Variants of a minibinder against the bacterial molybdopterin synthase catalytic subunit

Target, molybdopterin synthase catalytic subunit: MVGITSEPIEPRAIEAKVESPEHGAILTFSGVARNHHQGKSVDHLYYEAYEPMALAEMGKIEAEILERWPAARVAMVHRTGTVAIGEPSVVICVGAAHRVEAYEASRYAIEELKARVPVWKRETYADGTAWIANRS

Starting binder: QSKEYPYELLVAAKLKSGKVDIYSLEFKTEEDQLAKAEKVAEKYRNDELVVKLAFDGDQVAFYKLKNGKLVREN

All structures and shifts in binding were computational predictions, and none was checked by measurement.

1. The first trial combined I22P and K64V. Binder I22, in strand 2, lay against target R116, V117 and P118, and binder K64 against target Y50. The variant ranked worse than the starting design, which remained the incumbent. It could not be placed reliably on the target. Proline may have distorted the strand, although its effect was not separated from that of K64V.

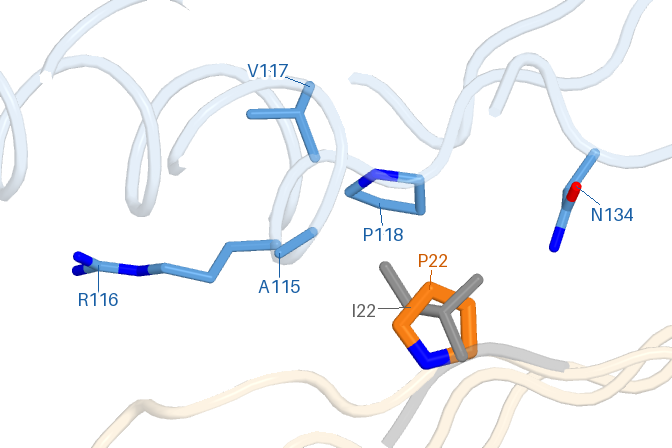
I22P laid onto the earlier pose near target R116, V117 and P118, with the old side chain gray, the new one orange and target residues blue. Dashes in these pictures mark polar contacts in a single prediction; only those that persist from model to model count as bonds in the text.

2. F62T replaced a strand 4 aromatic that contacted target Y50. The modelled interface improved greatly, and the variant became the incumbent. T62 still met Y50, but the pose shifted, bringing binder L10 against target E48 and binder K52 against Y50. The smaller side chain probably let the sheet settle more favorably.

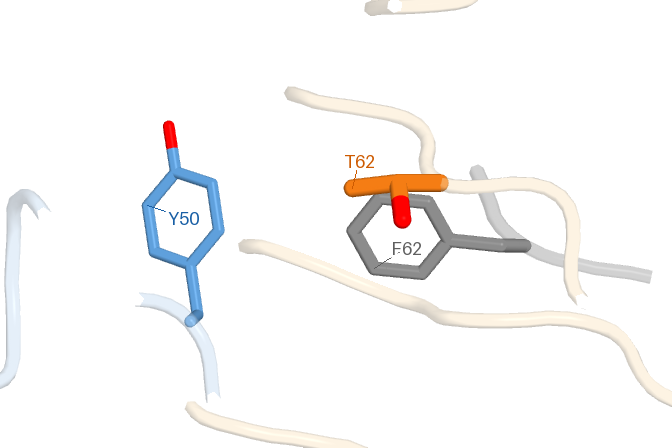
F62T beside target Y50.

3. S24A and E26M altered strand 2, where S24 grazed target W120 and I132 and E26 had no lasting partner. The pair scored above the incumbent and was carried forward. A24 rested on target W131, M26 brushed the same ring, and binder D56 gained a backbone hydrogen bond to target R122. A less polar surface plausibly suited the indole, but neither change was tested alone.

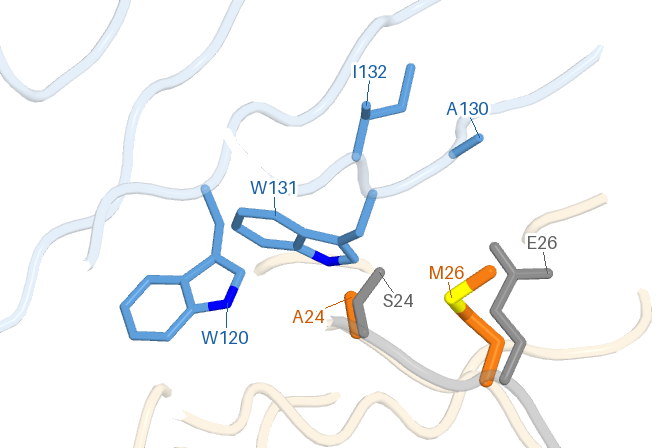
S24A and E26M with target W120, W131 and I132.

4. E8M was paired with K64D. Binder E8 formed a salt bridge with target R122 and a hydrogen bond with W131, while K64 only skimmed target Y50. The variant ranked far worse. M8 stayed against W131 without either polar interaction, and D64 hydrogen-bonded to Y50 as binder E73 lost its packing there. Either the missing glutamate or the charge reversal could have been responsible.

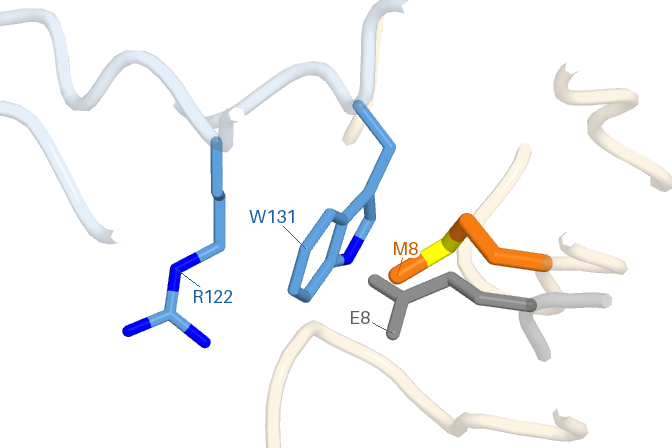
E8M with target R122 and W131.

5. K52Y replaced a strand 3 lysine that lay against target E48, Y50 and W120, forming a salt bridge with that glutamate and a hydrogen bond to the target A49 backbone. The change was expected to reduce affinity sharply. No dependable pose emerged. A neutral, rigid ring presumably could not stand in for a flexible chain with a charged tip.

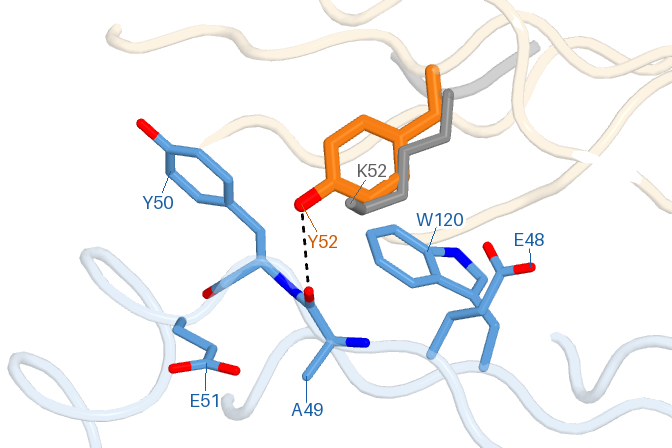
K52Y among target E48, A49, Y50 and W120.

6. A12F enlarged a strand 1 residue that sat against target W120. It scored far below the incumbent. F12 also reached target M53 and P118, but binder I22 lost target V117 and P118, and binder K14 lost its packing with target E57. The ring appeared to wedge its neighbors away from the target.

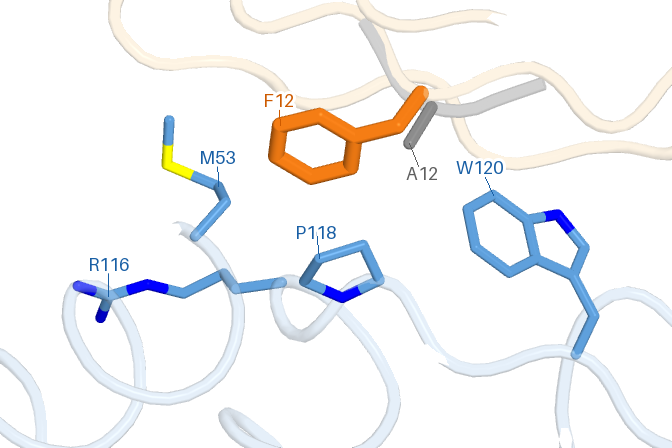
A12F with target M53, P118 and W120.

7. Y5K changed a binder loop residue with no persistent target contact. The ranking was essentially unchanged, and the incumbent stayed. The lysine found no partner either, consistent with a position outside the interface.

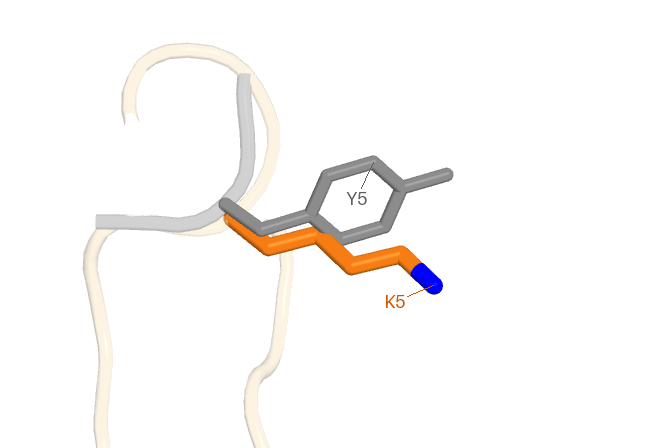
Y5K, with no target residue near enough to draw.

8. D56G removed the side chain of a binder loop residue that held target R122 through a salt bridge and a backbone hydrogen bond. The variant scored about level with the incumbent and was not retained. G56 scarcely reached R122 and binder A24 lost target W131, but binder G57 took over the backbone bond, which may have compensated.

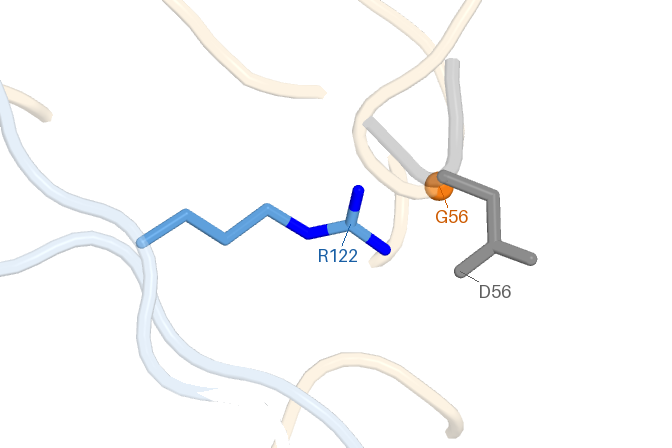
D56G beside target R122.

9. S2Y and Y23M were made together. Binder S2 hydrogen-bonded to target T129, including backbone to backbone, and Y23 made a backbone hydrogen bond to target W120. The modelled interface deteriorated. Y2 exchanged its hydrogen bonds for packing against target K40, Y125, T129 and A130, while M23 kept the bond to W120. The contacts did not reveal which change carried the cost.

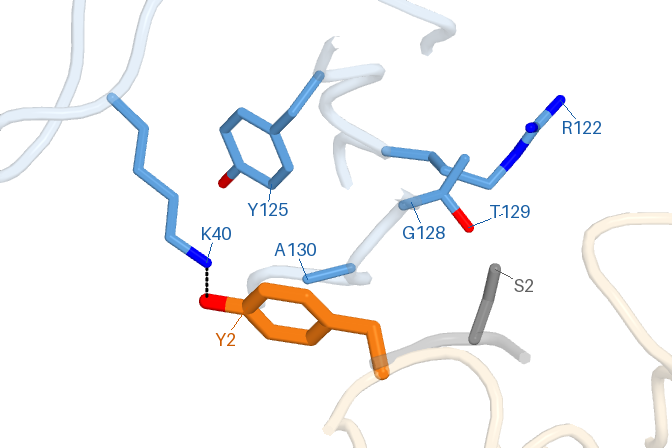
S2Y with target K40, Y125, T129 and A130.

10. L10Y was combined with E73S. Binder L10, in strand 1, nestled among target E48, W120 and W131, and E73 hydrogen-bonded to target Y50. The pair ranked much worse. Y10 contacted target W120 and I132, binder E8 and A24 both lost W131, and S73 no longer held Y50. The larger ring may have disrupted the fit around W131, with the lost Y50 bond possibly adding to the penalty.

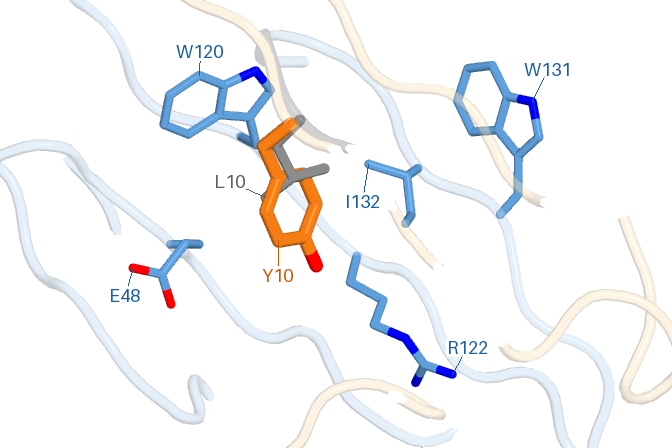
L10Y among target E48, W120, W131 and I132.

11. S2D and I22A changed the binder serine bonded to target T129 and the isoleucine spanning target R116, V117, P118 and W120. A large drop in affinity was predicted. D2 touched T129 without hydrogen bonds, and A22 made only glancing contact with target W120, A133 and R135. Loss of the isoleucine's broad nonpolar contact was a likely cause, though it was not isolated.

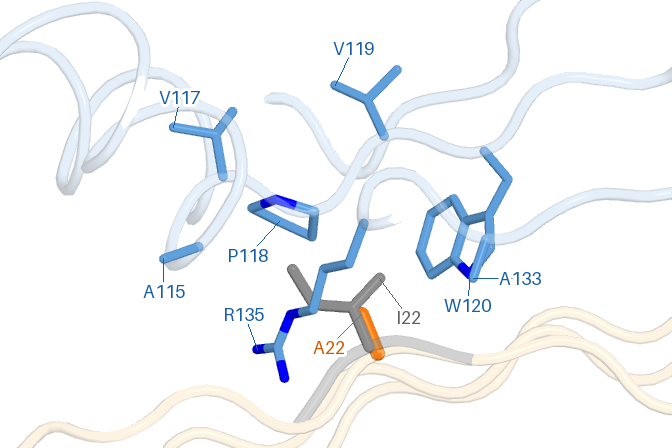
I22A near target V117, P118, W120, A133 and R135.

12. The binder changes V20I and E48I affected residues that rested on target R116 and M53, respectively. The variant scored below the incumbent. I20 added contact with target E57, whereas binder K14 lost its packing there, and I48 hardly reached M53. Extra bulk at position 20 may have displaced the lysine.

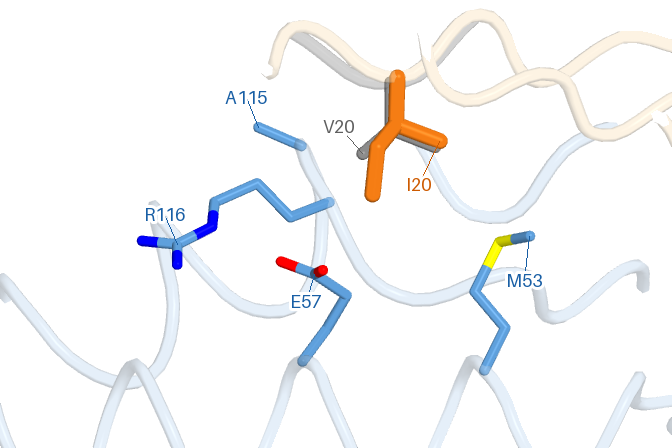
V20I with target M53, E57 and R116.

13. K3T shortened a binder loop residue in marginal contact with target D127. The modelled interface was about as good as before, and the change was not kept. T3 had no regular partner, suggesting that the lysine had contributed little.

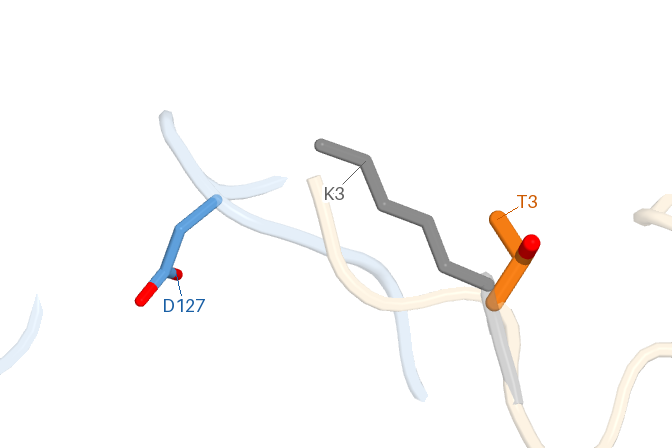
K3T near target D127.

14. E8Q and K14R altered strand 1 residues that formed salt bridges with target R122 and E57, respectively. The pair ranked worse. Q8 kept a hydrogen bond to target W131 but lost R122, which paired with binder D58 instead. R14 retained the E57 bridge and, like the lysine, lay near the positive charge of target K60. Loss of the position 8 charge would fit trial 4 too, but the bulkier arginine could also have mattered.

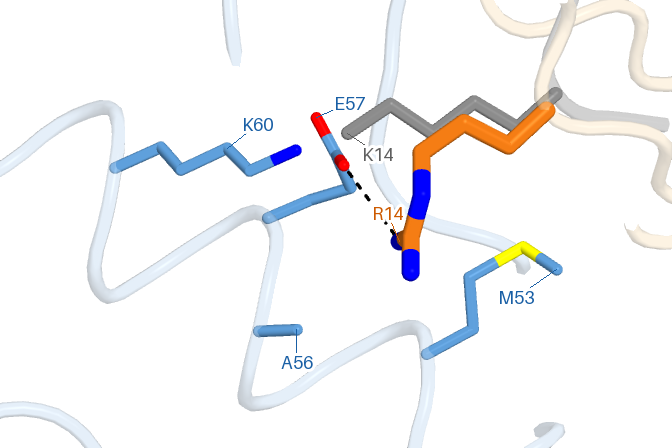
K14R with target M53, E57 and K60.

15. A12L and V50I enlarged binder residues that contacted target W120 and Y50, respectively. The variant fell far below the incumbent, and its placement on the target was uncertain. Crowding at position 12 would agree with trial 6, although a cost from V50I could not be excluded.

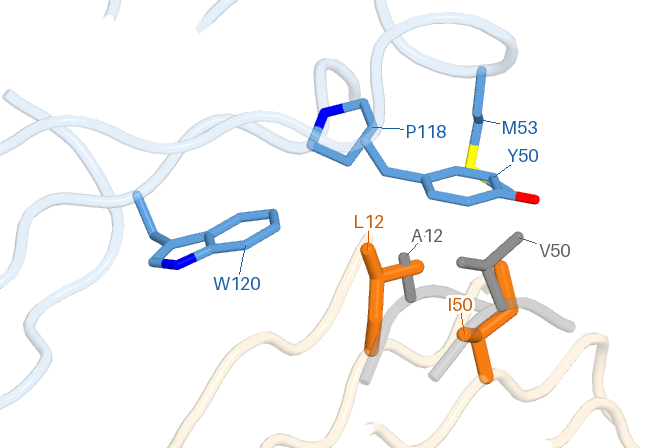
A12L and V50I with target Y50, M53, P118 and W120.

16. Binder E48I, at the contact with target M53, was next paired with D56M, at the salt bridge to target R122. Predicted affinity was about the same, and the incumbent stood. I48 only brushed M53, M56 let go of R122, and binder A24 lost target W131. Both acidic side chains thus seemed dispensable, which pointed to V20I as the likelier liability in trial 12.

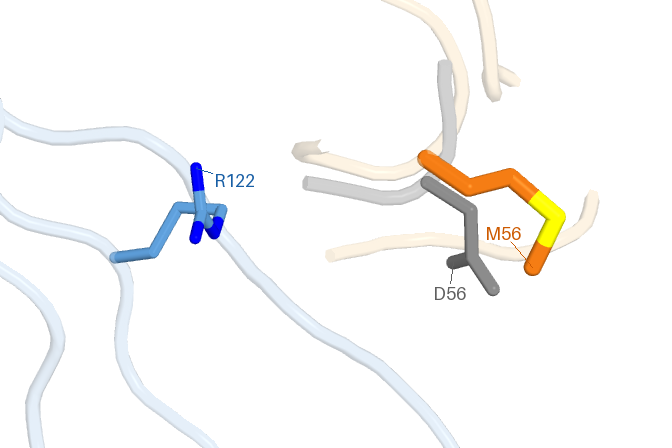
D56M near target R122.

17. L10F and V11E changed adjacent strand 1 residues. L10 contacted target E48, W120 and W131, while V11 only grazed W120. The modelled interface deteriorated markedly. F10 met target I132 in place of W131, and binder E8 and A24 lost W131 too. The resemblance to trial 10 suggested that an aromatic fitted poorly here, though the new charge at position 11 may also have strained the fold.

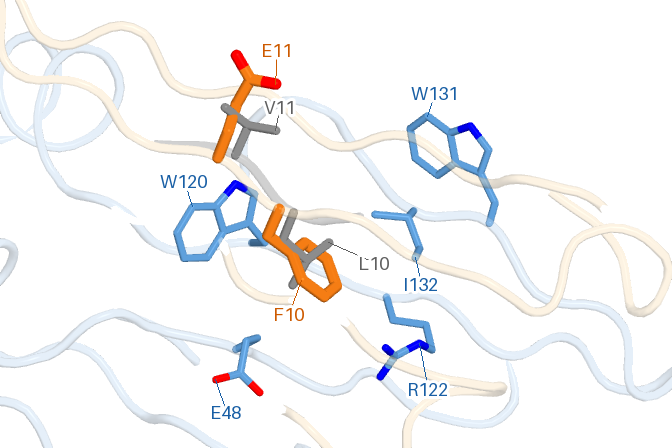
L10F and V11E with target E48, W120, W131 and I132.

18. S2P was combined with Q59I. Binder S2 hydrogen-bonded to target T129, and Q59, in strand 4, had no stable target contact. The pair was expected to enhance affinity and became the incumbent. P2 released T129, while I59 lay against target E48 and W131. Binder G57 gained backbone hydrogen bonds to target R122 and W131, and binder E8 now bonded to the W131 backbone, without its R122 salt bridge. The new packing probably outweighed the lost contacts, although the changes were not tested separately.

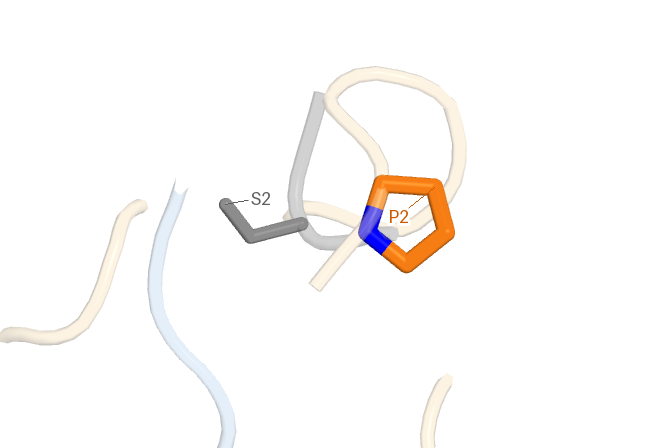
S2P, with the earlier binder laid onto the new pose and no target residue near enough to draw.

The best design overall came from trial 18 and carried S2P, S24A, E26M, Q59I and F62T. It ranked far better than the start, and its interface was predicted with confidence.

Final binder: QPKEYPYELLVAAKLKSGKVDIYALMFKTEEDQLAKAEKVAEKYRNDELVVKLAFDGDIVATYKLKNGKLVREN

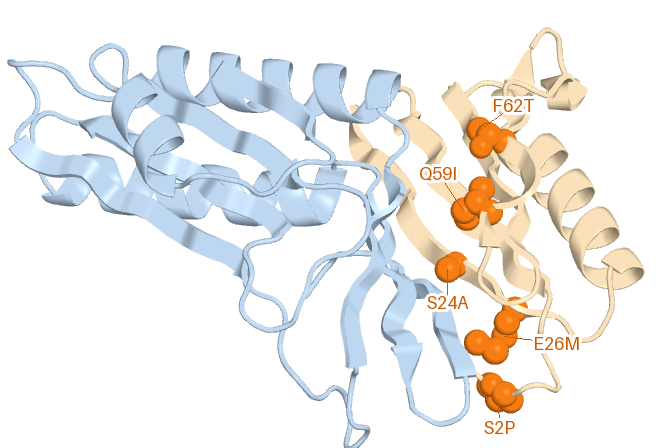
The final complex, with the target pale blue, the binder pale orange and side chains that differ from the start as orange spheres.

The predictions favored a binder sheet that covered target W120 and W131 with closely fitted aliphatic side chains: leucine at 10, alanine at 12 and 24, and isoleucine at 22 and 59, with I22 extending over target R116 to P118. Beside target Y50, threonine was much preferred to phenylalanine at binder position 62. Around this core, the favored design paired binder K52 with target E48, binder K14 with target E57 and binder D58 with target R122, and kept a glutamate at 8 beside target W131.

The clearest things to avoid were an aromatic in place of binder K52 and bulk at position 12. Evidence from paired changes also argued against aromatics at 10, proline or alanine at 22, a neutral residue at 8 and a larger one at 20. Binder positions 3, 5, 48 and 56 appeared tolerant of the substitutions tried.